# Replacements in a minibinder against a Paenibacillus SAV0927 family protein

The binder covers a largely nonpolar face of the strands of its target, a SAV0927 family protein from Paenibacillus, along with the loops beside them. It has 76 residues in three helices and meets the target through helices 1 and 3. All structures and binding outcomes here are computed predictions, not measurements.

Target sequence: MYEHLYEVTEQANVSFIGWAAEQGRYDFALIYSNHFIGKTLVVCMQTGRSTLLSEEDLTPEQVRVSFQLEDMTSAKEAVQILSTRIPALQVRDQY

Starting binder sequence: MSPRRRREMEELERLLIRAIRSVGRPLGLTPGETERKVAELRQEFEANPGNAQAAKARTAQIFNEQLQIAARKAAQ

Initially, binder L15 and L16 rest on target M45, while binder R18 and S22 hydrogen-bond along the target's M45–S50 stretch. On helix 3, binder F63 lies across target V14, F16, A29 and I31. This design is the first running best.

## Round 1: R5K+I17V+Q66M

The modelled complex with the binder bearing R5K+I17V+Q66M is likely far looser than with the running best. None of these positions steadily touches the target, before or after. Elsewhere, binder S22 loses hydrogen bonds to target G48 and S50, and binder F63 leaves target A29. The contacts do not reveal why.

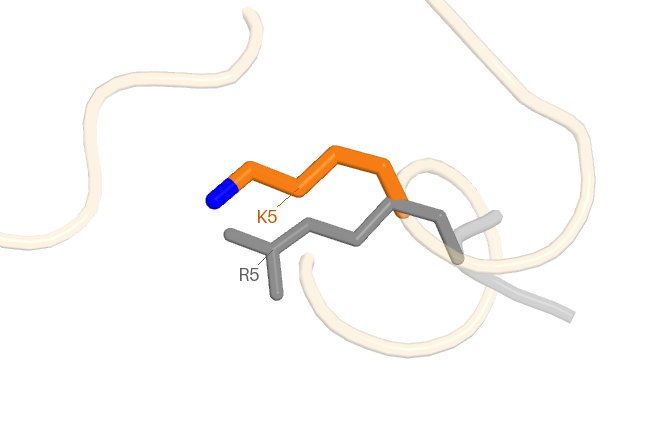
Binder R5K, with no target residue near enough to draw; close-ups show old side chains in gray, new ones in orange and target residues in blue. Only one of the repeated predictions is pictured each time, with dashes for its possible hydrogen bonds; only those that persist from model to model count as bonds in the text.

## Round 2: G32E+K56L+Q66M

The G32E+K56L+Q66M variant is predicted to bind much worse. Leucine at binder position 56 lies against target F16 as lysine does, and positions 32 and 66 make no lasting contact. Binder S22 and F63 suffer the same losses as in round 1, again without an evident cause.

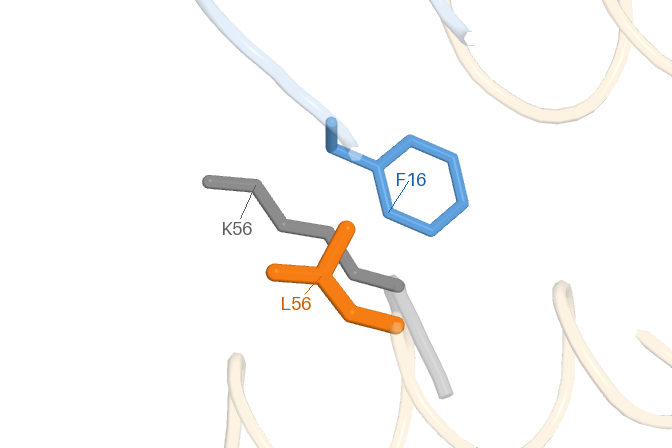
Binder K56L beside target F16.

## Round 3: S22A+P26H+N64Q

For S22A+P26H+N64Q, predicted affinity rises sharply, and this variant becomes the running best. On helix 1, H26 settles against target L41 and L52, whereas proline only grazes target S50. Binder A22 gives up serine's hydrogen bonds, and Q64 keeps the bond to the target's A12 backbone but packs less. Binder L16 and L67 gain contact with target F16 and H35, respectively. Broader packing plausibly outweighs the lost bonds, though no replacement is isolated.

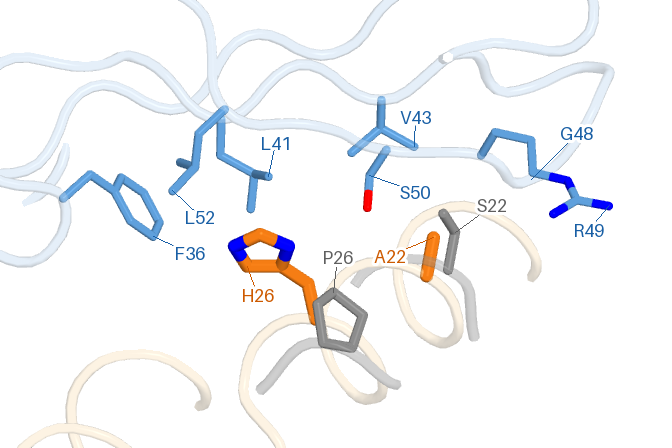
Binder S22A and P26H near target L41, G48, S50 and L52.

## Round 4: A22G+F63I+L67T

Following A22G+F63I+L67T, the target is expected to be bound far worse than by the running best. Binder I63 still reaches target V14 and I31 but misses F16 and A29, which the broader ring covers. Binder T67 loses leucine's packing against target H35 and F36, and G22 only skims target S50. Reduced nonpolar coverage is a likely cause, and glycine may also destabilize helix 1.

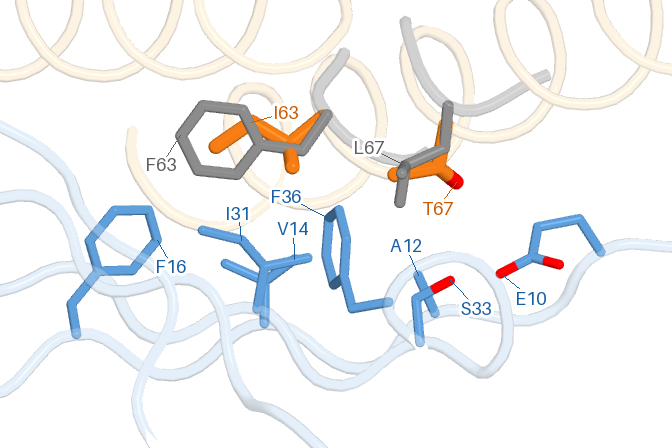
Binder L67T and F63I near target V14, F16, I31 and F36.

## Round 5: K56I+L67Y+R72A

Per the model, K56I+L67Y+R72A probably lowers affinity greatly. The variant cannot be placed reliably, so its contacts are unknown. In the running best, K56 meets target F16, L67 meets target H35 and F36, and R72 has no steady partner. Tyrosine may be too bulky at 67, but that is conjecture.

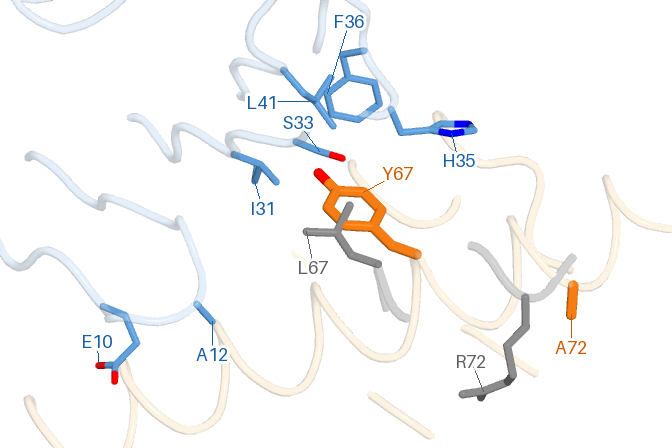
Binder L67Y and R72A with target I31, H35 and F36.

## Round 6: L15N+A22E+R25T

Set against the running best, L15N+A22E+R25T is computed to bind much more weakly. Binder N15 trades packing on target M45 for a hydrogen bond to the Q46 backbone. Binder E22 bonds to target S50, while T25 drops arginine's bond to the target's G48 backbone. The binder shifts, and its L16 and T59 leave target F16. The new polar contacts apparently cannot repay these losses.

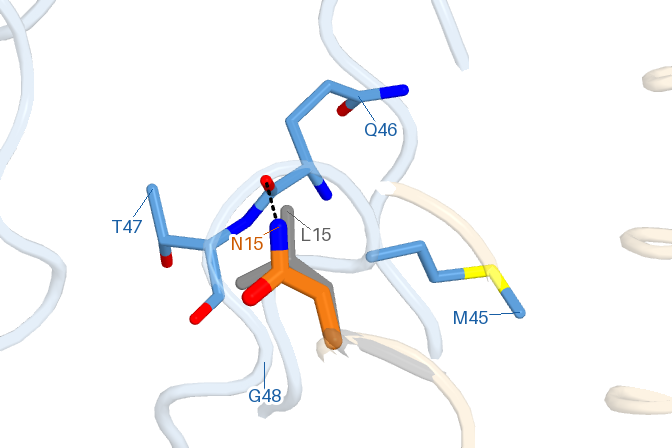
Binder L15N near target M45, Q46 and T47, with the old binder overlaid on the new pose.

## Round 7: R25T+F63S+A75M

With R25T+F63S+A75M, the predicted complex is likely far looser, and no dependable arrangement emerges. Small, polar serine replaces the ring spanning target V14, F16, A29 and I31, probably leaving that patch poorly covered. The arginine that bonds to target G48 also goes, while binder A75 originally just brushes target Y6 and V8.

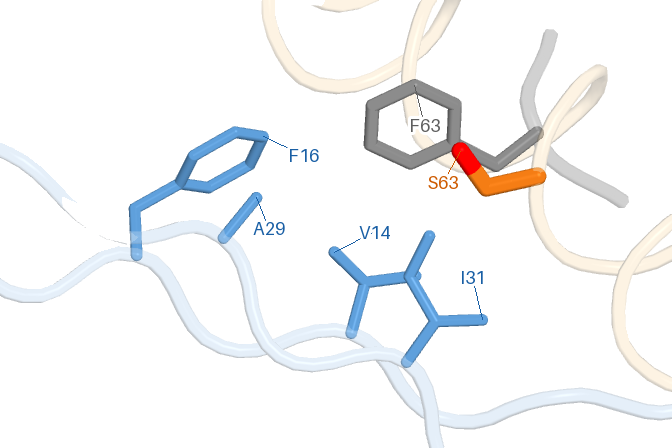
Binder F63S, overlaid on the earlier pose, near target V14, F16, A29 and I31.

## Round 8: L15R+A19E+K56S

The L15R+A19E+K56S variant is predicted to bind far worse, and its position is uncertain. In the running best, L15 rests on target M45 and Q46, and A19 lies close to target V43 and M45. Burying long, charged side chains there is probably costly. Serine at 56 may also fall short of target F16.

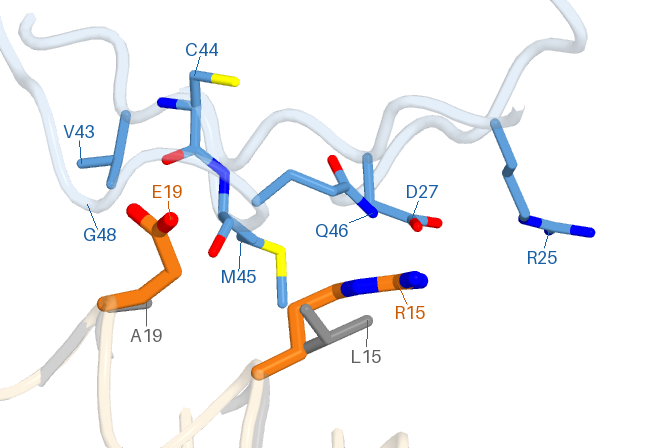
Binder L15R and A19E, overlaid on the earlier pose, near target V43, M45 and Q46.

## Round 9: L15M+L16A+Q64K

For L15M+L16A+Q64K, computed affinity falls steeply. Binder M15 keeps leucine's partners and adds target D27, but binder A16 loses target F16 and hardly reaches M45. Binder K64 lies against target A12 and V14 without glutamine's backbone hydrogen bond. Either loss could contribute.

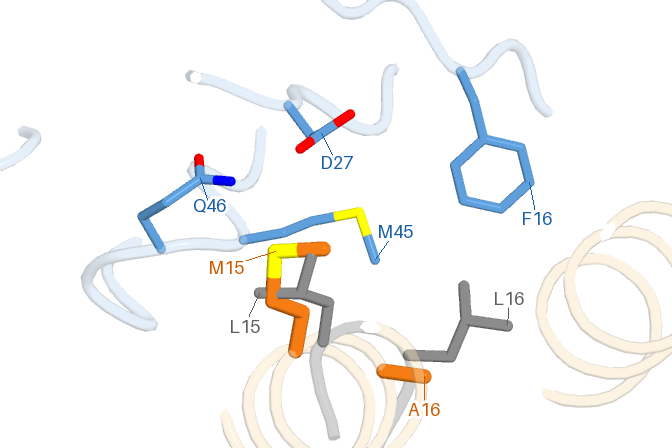
Binder L15M and L16A near target F16, D27, M45 and Q46.

## Round 10: L15Q+F63E+L67Y

After L15Q+F63E+L67Y, the target is expected to be held far less well, and no trustworthy pose results. Glutamate at 63 would bring a charge onto the nonpolar patch around target V14 and I31, a likely penalty. The binder also gives up the leucines that meet target M45 and F36.

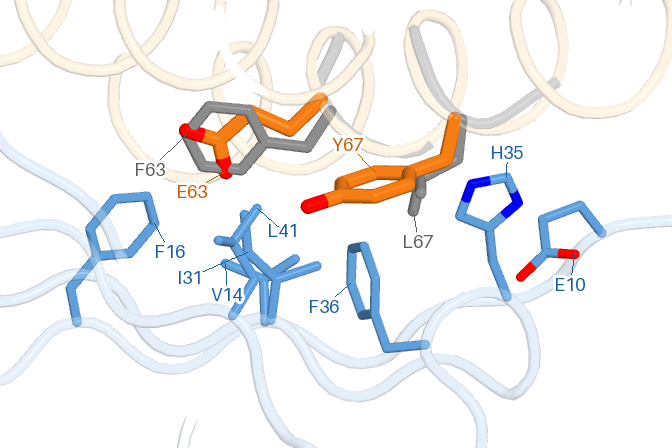
Binder L67Y and F63E, overlaid on the earlier pose, near target V14, F16, I31 and F36.

## Round 11: H26F+Q64N+A71L

According to the model, H26F+Q64N+A71L probably boosts affinity, and all three replacements carry forward in the new running best. Binder F26 keeps histidine's partners, target L41 and L52, with a more hydrophobic ring. Binder N64 retains the bond to the target's A12 backbone and regains packing on Q11 and A12. Position 71 switches from target V8 to H35. Binder V23, L27 and L67 lose some packing, and the gain cannot be assigned to one replacement.

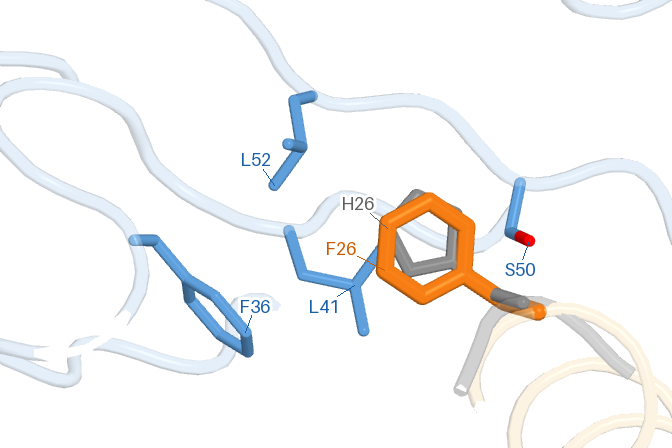
Binder H26F near target F36, L41, S50 and L52.

## Round 12: R36A+Q66M+L71A

The R36A+Q66M+L71A variant and the running best are predicted to bind about equally, so nothing is adopted. Binder positions 36 and 66 stay off the interface, and A71 only grazes target H35. This suggests that leucine's packing there adds little, and that Q66M is tolerable in this background.

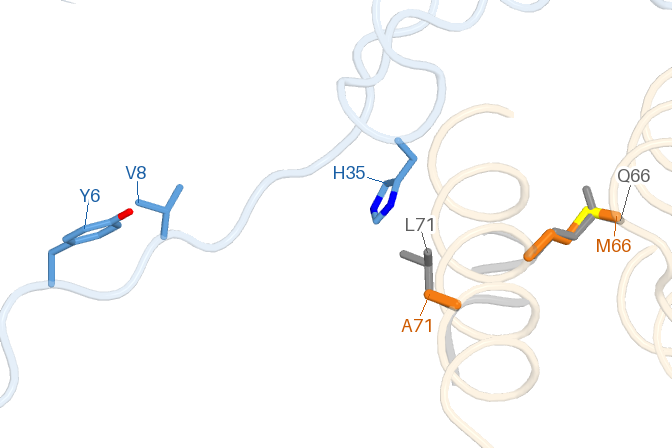
Binder L71A and Q66M with target Y6, V8 and H35.

## Round 13: K56I+L67N+Q68G

The modelled complex bearing K56I+L67N+Q68G is likely much looser, with no reliable geometry. Glycine removes the side chain that bonds to the target's E10 backbone. Binder L67 was only lightly engaged, and K56 lay on target F16. All three new residues favor helices less than the old ones, so helix 3 may be weakened.

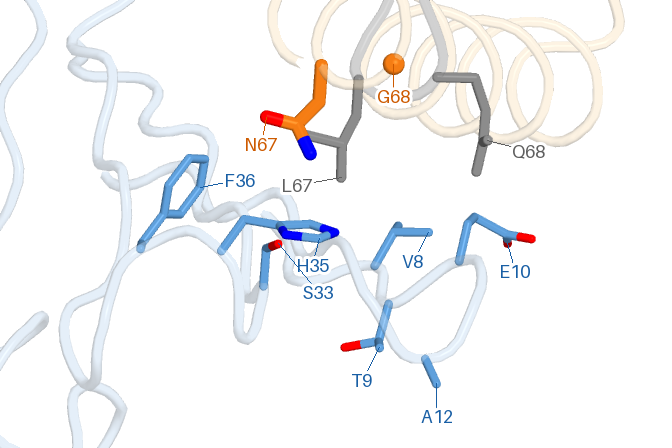
Binder L67N and Q68G near target E10, A12, S33 and H35.

## Round 14: A22L+F26M+L71I

The A22L+F26M+L71I variant is computed to bind far worse and cannot be positioned with confidence. Binder A22 sits directly against target G48, where leucine may not fit. The ring on target L41 and L52 and the leucine on target H35 are also replaced, so the cause remains open.

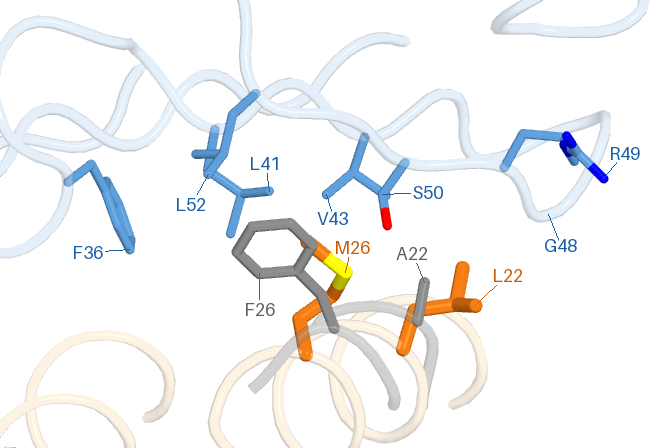
Binder F26M and A22L near target L41, V43, G48 and L52.

## Round 15: F26H+G28E+K56Y

For F26H+G28E+K56Y, predicted affinity stays about level, and the running best stands. Binder H26 still covers target L41 and L52, Y56 maintains contact with target F16, and loop position 28 remains unengaged. Binder L67 regains target H35. Either ring seems to serve at 26, although the replacements could offset one another.

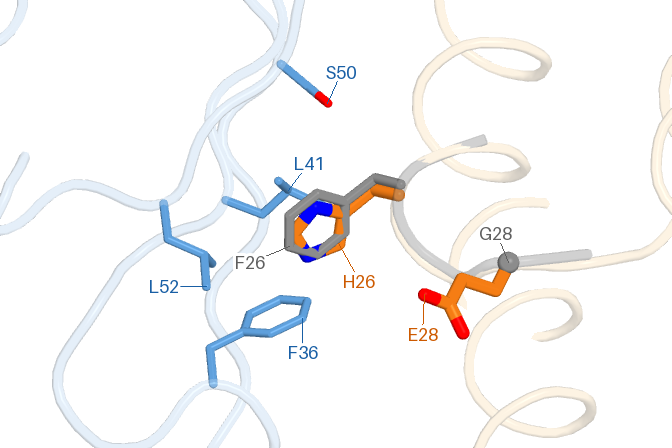
Binder F26H and G28E with target F36, L41, S50 and L52.

## Round 16: F26D+N64D+R72M

Following F26D+N64D+R72M, the target is expected to be bound less well. Binder D26 hydrogen-bonds to target S50 but abandons L41 and L52. Binder D64 keeps target Q11 yet loses the A12 backbone bond, plausibly because aspartate lacks asparagine's hydrogen-bond donor. Position 72 has no steady contact either way.

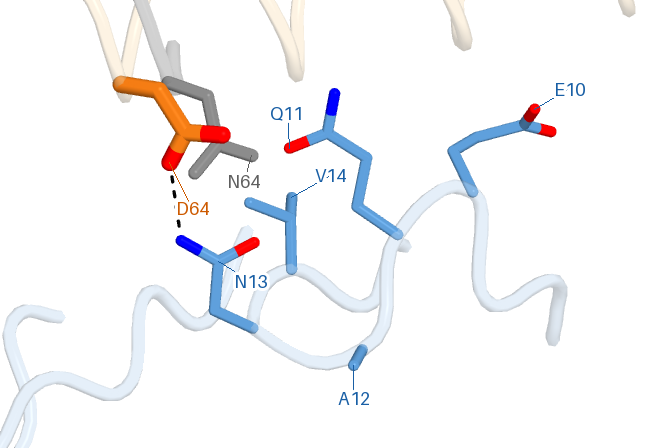
Binder N64D near target Q11, A12 and V14.

## Round 17: K56L+Q68R+L71E

Per the model, K56L+Q68R+L71E probably lowers affinity. Binder R68 loses the bond to the target's E10 backbone, and E71 leaves target H35, suggesting a looser hold by this end of helix 3. Binder L56 stays on target F16, but binder L16 slips off it, while binder L27 regains target F36.

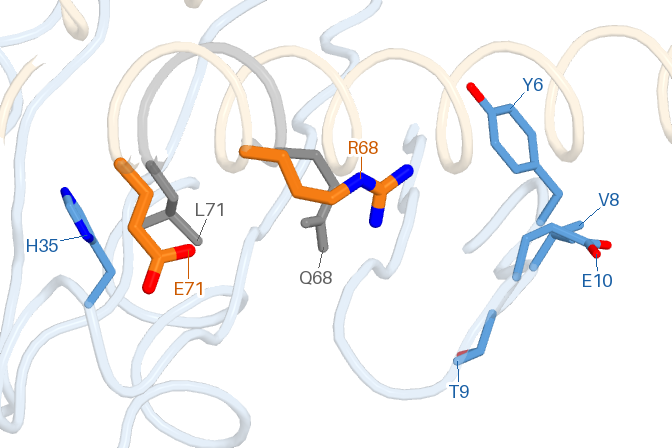
Binder Q68R and L71E near target V8, E10 and H35.

## Round 18: R18Y+R25S+L71M

Compared with the running best, R18Y+R25S+L71M is predicted to bind much more weakly, with no credible placement. It removes both arginines that donate hydrogen bonds to the target backbone at M45, Q46 and G48. That loss probably matters more than the change beside target H35, since round 12 suggests position 71 contributes little.

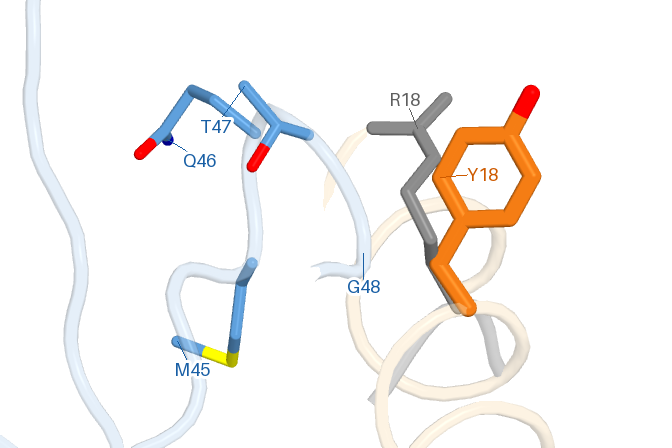
Binder R18Y near target M45, Q46, T47 and G48.

## The overall best design

The round 11 design is the best overall and is predicted to bind far better than the start, with a confidently modelled interface. It carries S22A+P26F+A71L, position 64 having returned to asparagine.

Final binder sequence: MSPRRRREMEELERLLIRAIRAVGRFLGLTPGETERKVAELRQEFEANPGNAQAAKARTAQIFNEQLQIALRKAAQ

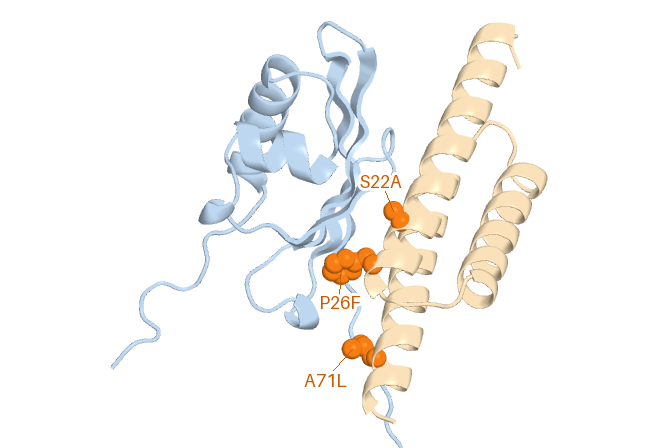
The final complex, with the target pale blue, the binder pale orange and side chains that differ from the start as orange spheres.

## What this target wants from a binder

Because replacements come in groups, these preferences are inferences. The predictions favor a nonpolar center, with binder F63 over target V14, F16, A29 and I31, and binder L15, L16 and A19 around target M45. They also favor alanine at binder position 22 against target G48, and a phenylalanine or histidine ring at 26 over target L41 and L52.

Around that center, they favor side chains that hydrogen-bond to the target backbone: binder R18 and R25 to the M45–G48 loop, an amide at 64 to A12, and Q68 to E10. Binder position 56 appears to accept lysine or tyrosine, and 71 leucine or alanine.

The predictions disfavor charged or polar residues in the center, smaller side chains at 16 or 63, bulk at 22, glycine in the contacting helices, and removal of the backbone-binding donors. New hydrogen bonds do not appear to compensate for lost nonpolar packing.